An aromatic side chain, a phenylalanine displayed on a loop beside a run of polar strand residues, marks the binding site on this target, a bacterial carboxypeptidase regulatory-like domain-containing protein. The binder is a nanobody, numbered sequentially along its chain and not by an antibody scheme. All structures and outcomes described here are model predictions, and none comes from experiment.

Target sequence: MRNVVFAIAILILAACSPNTPTPANSGIEGQVFIGPMCPVVREGEECPDEPYQAALTVNSLTGERIVQVQTDEEGRFRIPLPPGEYILHPESPNRLPFAGDQTVTVVEGSFTQVTVNYDSGIR

Starting nanobody: QVQLVESGGGLVQAGGSLRLSCAASGFTIENNNMYWYRQAPGKEREWVAAINTAGAFKEYADSVKGRFTISRDNAKNTVYLQMNSLKPEDTAVYYCYVTRRRAYWGQGTQVTVSA

In the starting complex, the nanobody's CDR1 hydrogen bonds to the target's strand residues Gln102, Asn117 and Asp119. CDR2 meets the target's Phe98, while CDR3 lies along its Phe33, Gly35, Pro36 and Asp49. Each step mutates the template, the best design so far, and is judged against it.

## Step 1: N52L/F57L

The CDR2 pair N52L/F57L ranks higher and becomes the template. Leu52 keeps the asparagine's contact with the target's Phe98 and also reaches Asp119, while Leu57 meets Phe98 where the old phenylalanine met Arg95. Gathering nonpolar side chains around that aromatic ring plausibly outweighs the hydrogen bonds lost by the binder's Asn31.

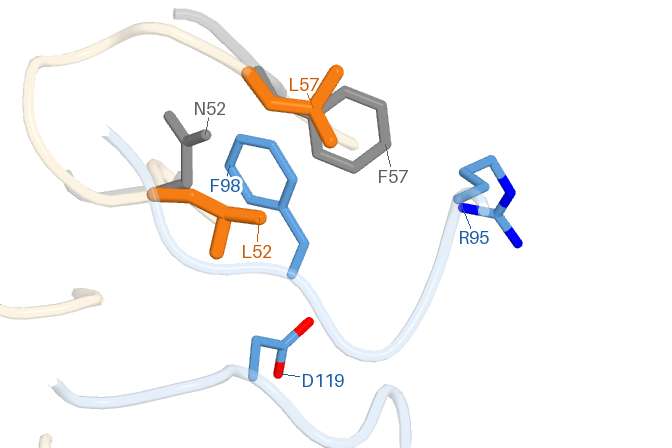
N52L/F57L near the target's Arg95, Phe98 and Asp119, with old side chains in gray, new ones in orange and target residues in blue. The close-ups each come from a single predicted structure, whose polar contacts are dashed; a bond that most other predictions lack is treated as absent in the text.

## Step 2: Y97Q/R100K

Y97Q/R100K, in CDR3, is predicted to be severely damaging, and the template stands. Tyr97 rests against the target's Pro36, whereas glutamine finds no stable partner. Lys100 only grazes the target's Asp49, as arginine did. The missing ring is the likelier cause, especially as the binder's Tyr35 and Tyr37 also lose contacts.

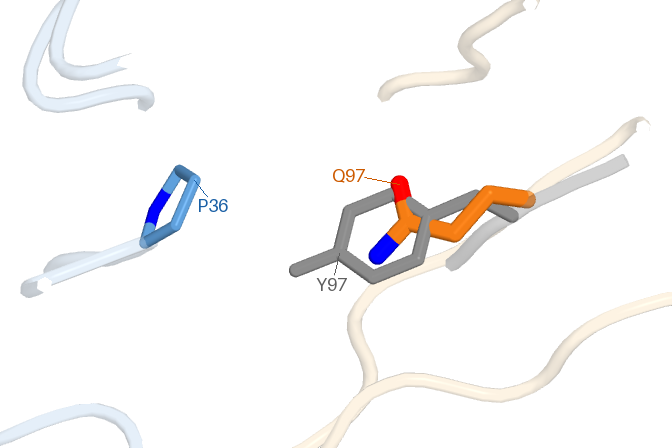
Y97Q beside the target's Pro36.

## Step 3: T53S/A54G/A103Q

With T53S/A54G in CDR2 and A103Q in CDR3, the design ranks better, and all three carry forward. Threonine merely leans on the target's Gly100, but Ser53 hydrogen bonds to its backbone. Gly54 and Gln103 make only glancing contacts. Smaller CDR2 residues may let the loop settle closer. Elsewhere, the binder's Asn31 regains its bond to Gln102 and framework Arg45 forms a salt bridge with the target's Glu43, although Tyr97 leaves Pro36.

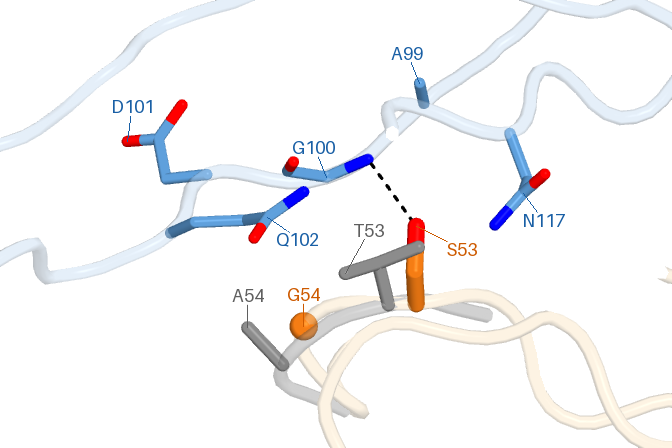
T53S/A54G with the target's Ala99, Gly100, Asp101, Gln102 and Asn117.

## Step 4: A56S/R101Q/R102V/Q103S

A56S/R101Q/R102V/Q103S is predicted to be advantageous and supplies the new template. In CDR3, Gln101 preserves the arginine's contact with the target's Phe33 and its main-chain hydrogen bonds to Asp49, so these need no positive charge. The binder's Ser56, Val102 and Ser103 have no lasting target contact. The contacts do not explain the gain.

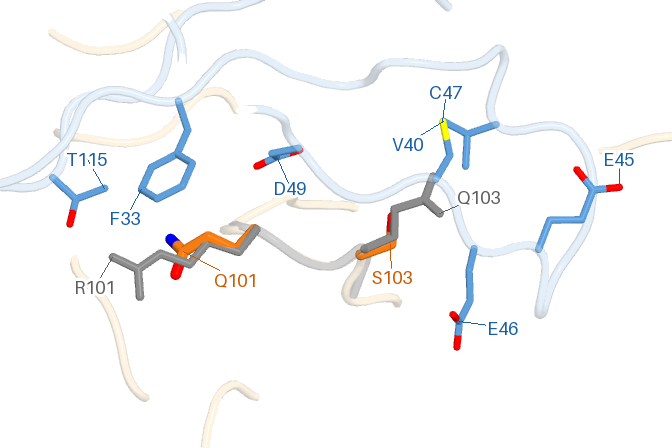
R101Q/Q103S near the target's Phe33, Val40, Glu45, Glu46, Cys47 and Asp49.

## Step 5: N31F/N32R/Y35R/L57I

N31F/N32R/Y35R/L57I ranks far lower and is discarded. In CDR1, Phe31 still touches the target's Gln102 but cannot hydrogen bond to it, while Arg32 keeps the bond to Asn117. Arg35 replaces the tyrosine's hydrogen bond to Asp119 with a salt bridge and reaches Pro36 and the Ile122 backbone. Ile57 stays on Phe98. The binder's Thr99 loses Pro36, suggesting that the long arginine intrudes on its neighbour.

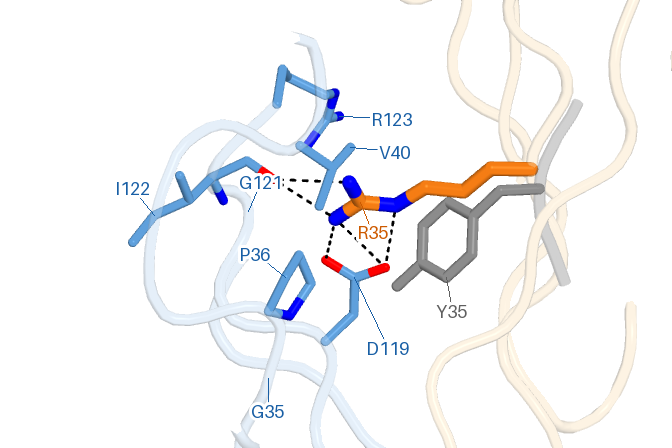
Y35R among the target's Pro36, Asp119, Ile122 and Arg123.

## Step 6: N31A/S53P/G54Y/T99V

The combination N31A/S53P/G54Y/T99V ranks much worse, leaving the template unchanged. The complex cannot be modelled reliably, so its contacts are unknown. Chemically, it removes the binder's side-chain groups that bond to the target's Gln102, Gly100 and Asp49, and puts a bulky ring in place of glycine. Any of these could matter.

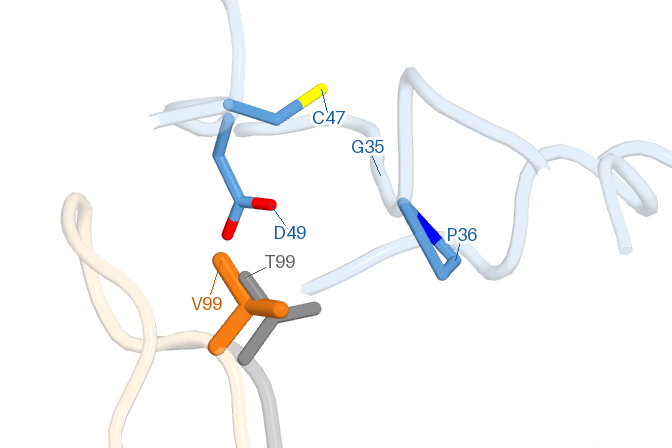
T99V with the target's Gly35, Pro36, Cys47 and Asp49.

## Step 7: Y35H/S53K

The Y35H/S53K variant is predicted to bind far more weakly and is set aside. His35 retains the hydrogen bond to the target's Asp119. Lys53 stretches along Gly100, Asp101 and Gln102, trading serine's bond to the Gly100 backbone for one to the Asp101 backbone. The binder's Asn31 and Asn32 lose their hydrogen bonds and Arg45 its salt bridge, so the extra reach may unseat the surrounding interface.

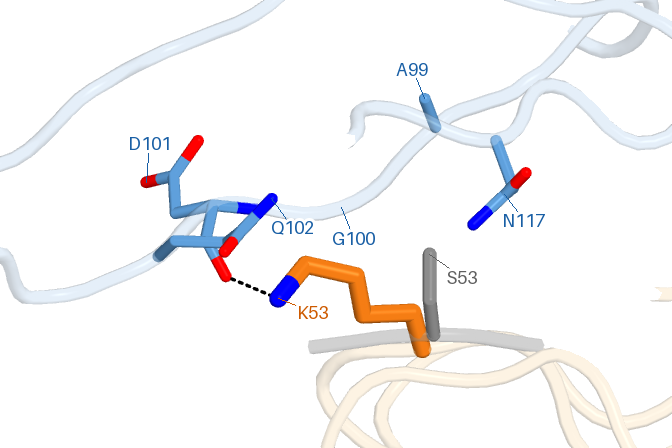
S53K along the target's Ala99, Gly100, Asp101 and Gln102.

## Step 8: I29F/N33F/K58I/R100P

I29F/N33F/K58I/R100P ranks well below the template and is dropped. The binder's Phe33 covers the target's Asn117, Tyr118 and Asp119 but gives up the asparagine's bond to the Asn117 backbone. Pro100 meets Asn117, the Ile58 backbone bonds to Arg95, and Phe29 remains away from the target. With the binder's Asn31 and Asn32 also losing their bonds, added packing seems a poor substitute for the polar network.

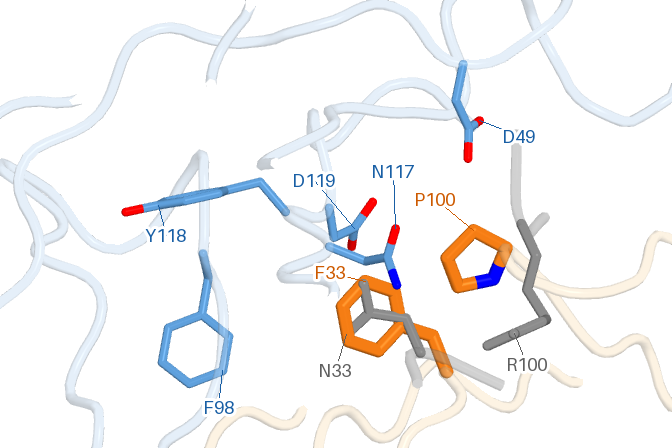
N33F/R100P near the target's Asp49, Asn117, Tyr118 and Asp119.

## Step 9: N32D/N33D/Y35S/Y97L

For N32D/N33D/Y35S/Y97L the ranking is far worse, and the template is kept. The nanobody adopts a different pose. Asp32 loses the target's Asn117, Asp33 moves from that residue to Ala99 and the Gly100 backbone, and Leu97 touches Pro36 where Tyr97 now touches Val40. Ser35 still bonds to Asp119. The new carboxylates may be unwelcome near the target's own aspartates.

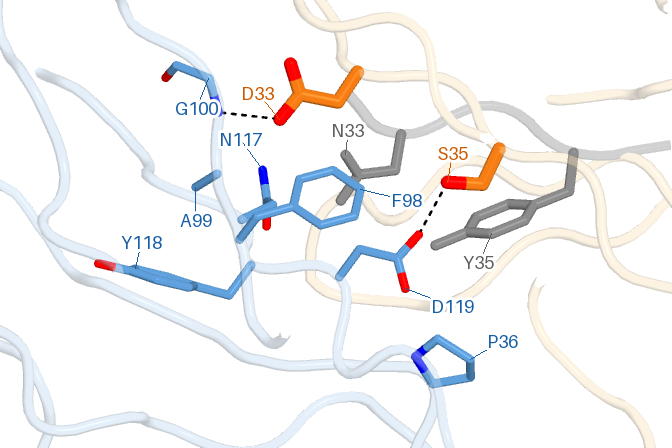
N33D/Y35S with the target's Ala99, Gly100, Asn117 and Asp119.

## Step 10: G54S/Y97L/Q101F

G54S/Y97L/Q101F is predicted to be strongly damaging and is not retained. Ser54 presses on the target's Gly100, which glycine only brushes, and Leu97 loses the tyrosine's contact with Val40. Phe101 still meets the target's Phe33 but keeps only part of the backbone bonding to Asp49. The binder's Asn31 and Asn32 lose their bonds, hinting that the whole face shifts.

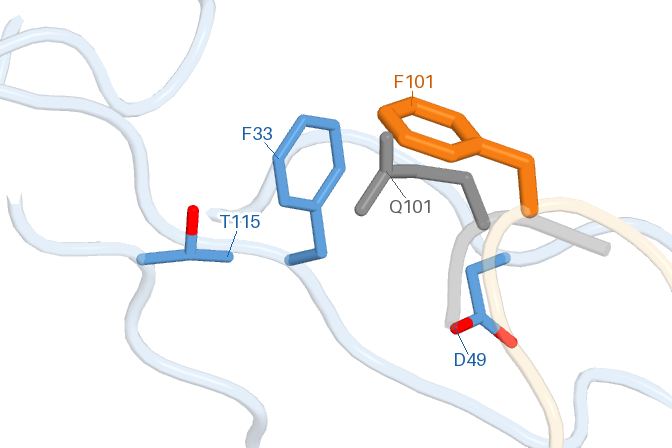
Q101F beside the target's Phe33, Asp49 and Thr115.

## Step 11: L52D/S53T

L52D/S53T, in CDR2, ranks lower, so the template remains. Asp52 still touches the target's Phe98 but loses Asp119, and a carboxylate is probably a poor match for either. Thr53 forfeits serine's bond to the Gly100 backbone. The binder's Asn31 trades its bond to Gln102 for a backbone bond to Asn117, and Asn32 loses its own bond to Asn117.

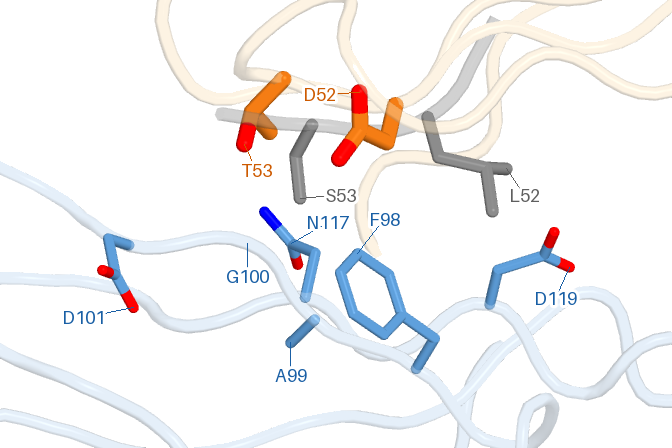
L52D/S53T near the target's Phe98, Gly100, Asp101 and Asp119.

## Step 12: Y35I/S53H/G54T

With Y35I/S53H/G54T, the design ranks much lower and is rejected. No dependable binding geometry emerges. Isoleucine cannot make the tyrosine's hydrogen bond to the target's Asp119, and the larger CDR2 residues may crowd Gly100, but neither idea can be checked against contacts.

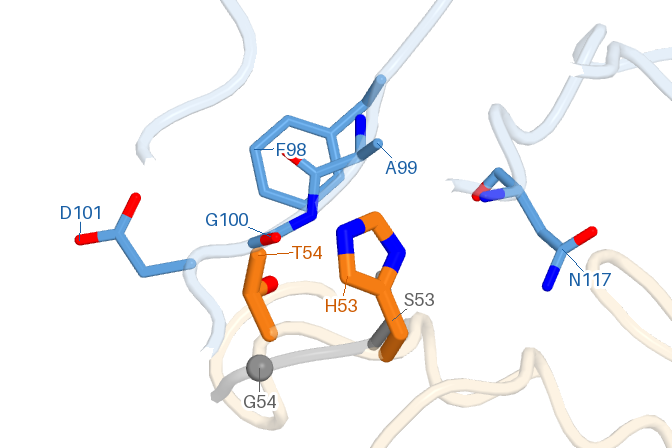
S53H/G54T, laid onto the template's pose, with the target's Phe98, Ala99, Gly100 and Asp101.

## Step 13: N32R/G54D

N32R/G54D is predicted to bind much more weakly and goes no further. Arg32 only skims the target's Asn117, losing the asparagine's hydrogen bond. Asp54 contacts Gly100 and bonds to the Asp101 backbone, but the binder's Ser53 loses its bond to Gly100 and Tyr35 its bond to Asp119. A side chain at position 54 may gain contacts at its neighbours' expense.

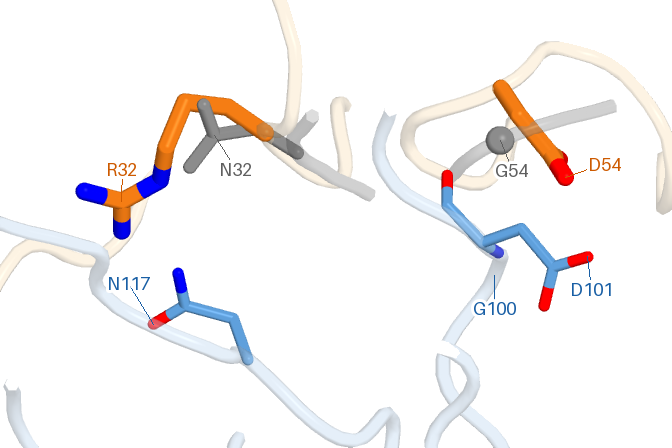
N32R/G54D with the target's Gly100, Asp101 and Asn117.

## Step 14: N33M/Y35R

The CDR1 pair N33M/Y35R ranks far worse and is abandoned. Met33 lies against the target's Asp119 without the old bond to the Asn117 backbone. Arg35 again forms a salt bridge with Asp119 and reaches Pro36 and Ile122, while the binder's Thr99 again loses Pro36. Even with the binder's Glu59 no longer close to the like-charged Asp119, the charge pairing apparently cannot compensate.

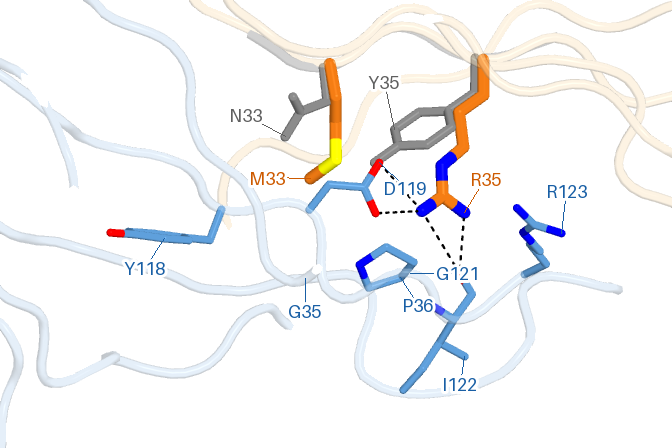
N33M/Y35R near the target's Pro36, Asp119 and Ile122.

## Step 15: N33F/T99S

N33F/T99S is predicted to be very damaging, and the template holds. The binder's Phe33 contacts the target's Phe98, Tyr118 and Asp119 in place of bonding to Asn117. Ser99 keeps the hydrogen bond to Asp49 but, lacking threonine's methyl group, loses the packing against Gly35, Pro36 and Asp49. Either loss could explain the decline.

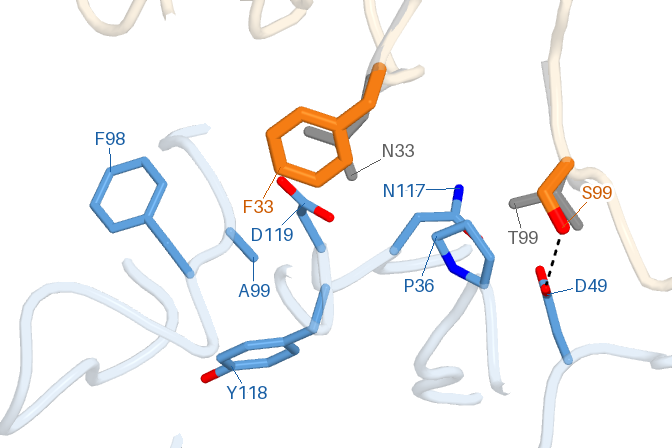
N33F/T99S with the target's Pro36, Asp49, Phe98, Tyr118 and Asp119.

## Step 16: T99Y/Q101R

In CDR3, T99Y/Q101R ranks far lower and is not adopted. Tyr99 touches the same target residues as threonine but bonds to the Asp49 backbone. Arg101 keeps the target's Phe33 while losing the main-chain bonds to Asp49, and the binder's Asn31, Asn32 and Asn33 all lose their hydrogen bonds. Because arginine made those main-chain bonds in earlier templates, the bulky tyrosine is the stronger suspect.

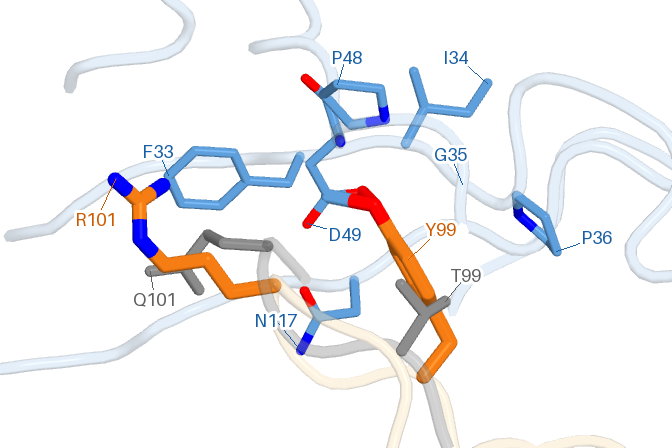
T99Y/Q101R among the target's Phe33, Gly35, Pro36 and Asp49.

## Step 17: N33H/S53L/L57I

N33H/S53L/L57I ranks much worse, and the template is unchanged. His33 keeps the bond to the target's Asn117 backbone and adds others to the Phe98 and Asp119 backbones, while Ile57 stays on Phe98. Leu53 lies against Gly100 and Asp101 without serine's hydrogen bond, and the binder's Asn31 loses its bond to Gln102. These losses may outweigh the histidine's gains.

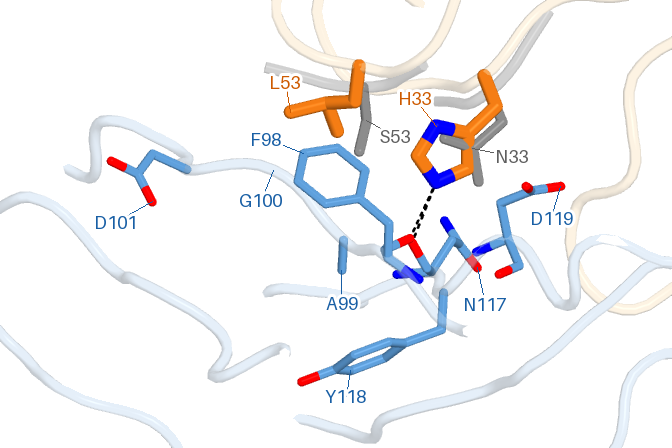
N33H/S53L near the target's Phe98, Gly100, Asp101, Asn117 and Asp119.

## The final design

The best design is the template from step 4, carrying N52L/T53S/A54G/A56S/F57L/R101Q/R102V/A103S. It ranks far higher than the start, and its interface is predicted with confidence.

Final nanobody: QVQLVESGGGLVQAGGSLRLSCAASGFTIENNNMYWYRQAPGKEREWVAAILSGGSLKEYADSVKGRFTISRDNAKNTVYLQMNSLKPEDTAVYYCYVTRQVSYWGQGTQVTVSA

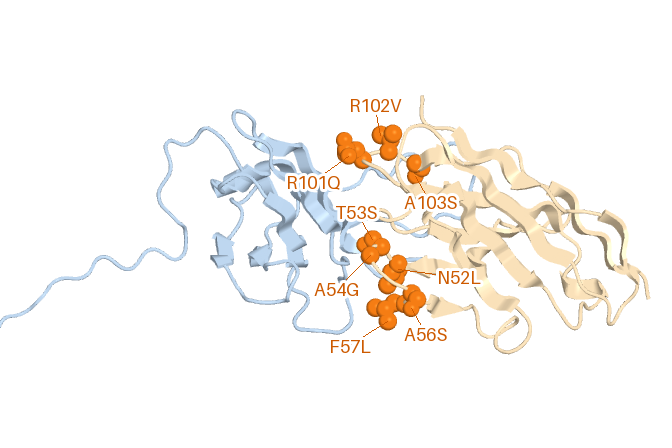
The final complex, with the target in pale blue, the binder in pale orange and side chains that differ from the start as orange spheres.

## What the target wants

Because every step combines mutations, preferences at single positions are inferences. The predictions favor a polar CDR1, with Asn31 bonding to the target's Gln102, Asn32 and Asn33 to Asn117, and Tyr35 to Asp119. In CDR2 they favor leucines at 52 and 57 against the target's Phe98, followed at the Gly100 loop by a small hydrogen-bonding Ser53 and a Gly54.

In CDR3, the favored residues are Tyr97 against the target's Val40, Thr99 fitting Gly35 and Pro36 while bonding to Asp49, and Gln101 beside Phe33 with its backbone paired to Asp49. Salt bridges from the binder's Arg45 to the target's Glu43 and from Glu59 to Arg123 complete the interface, along with framework aromatics on Val40 and Arg123.

The predictions argue against bulk at binder positions 33, 53, 54 and 99, arginine at 32 or 35, aspartate at 32, 33, 52 or 54, and removing the ring at 97. On this surface, new contacts tend to be a poor bargain when they displace existing hydrogen bonds.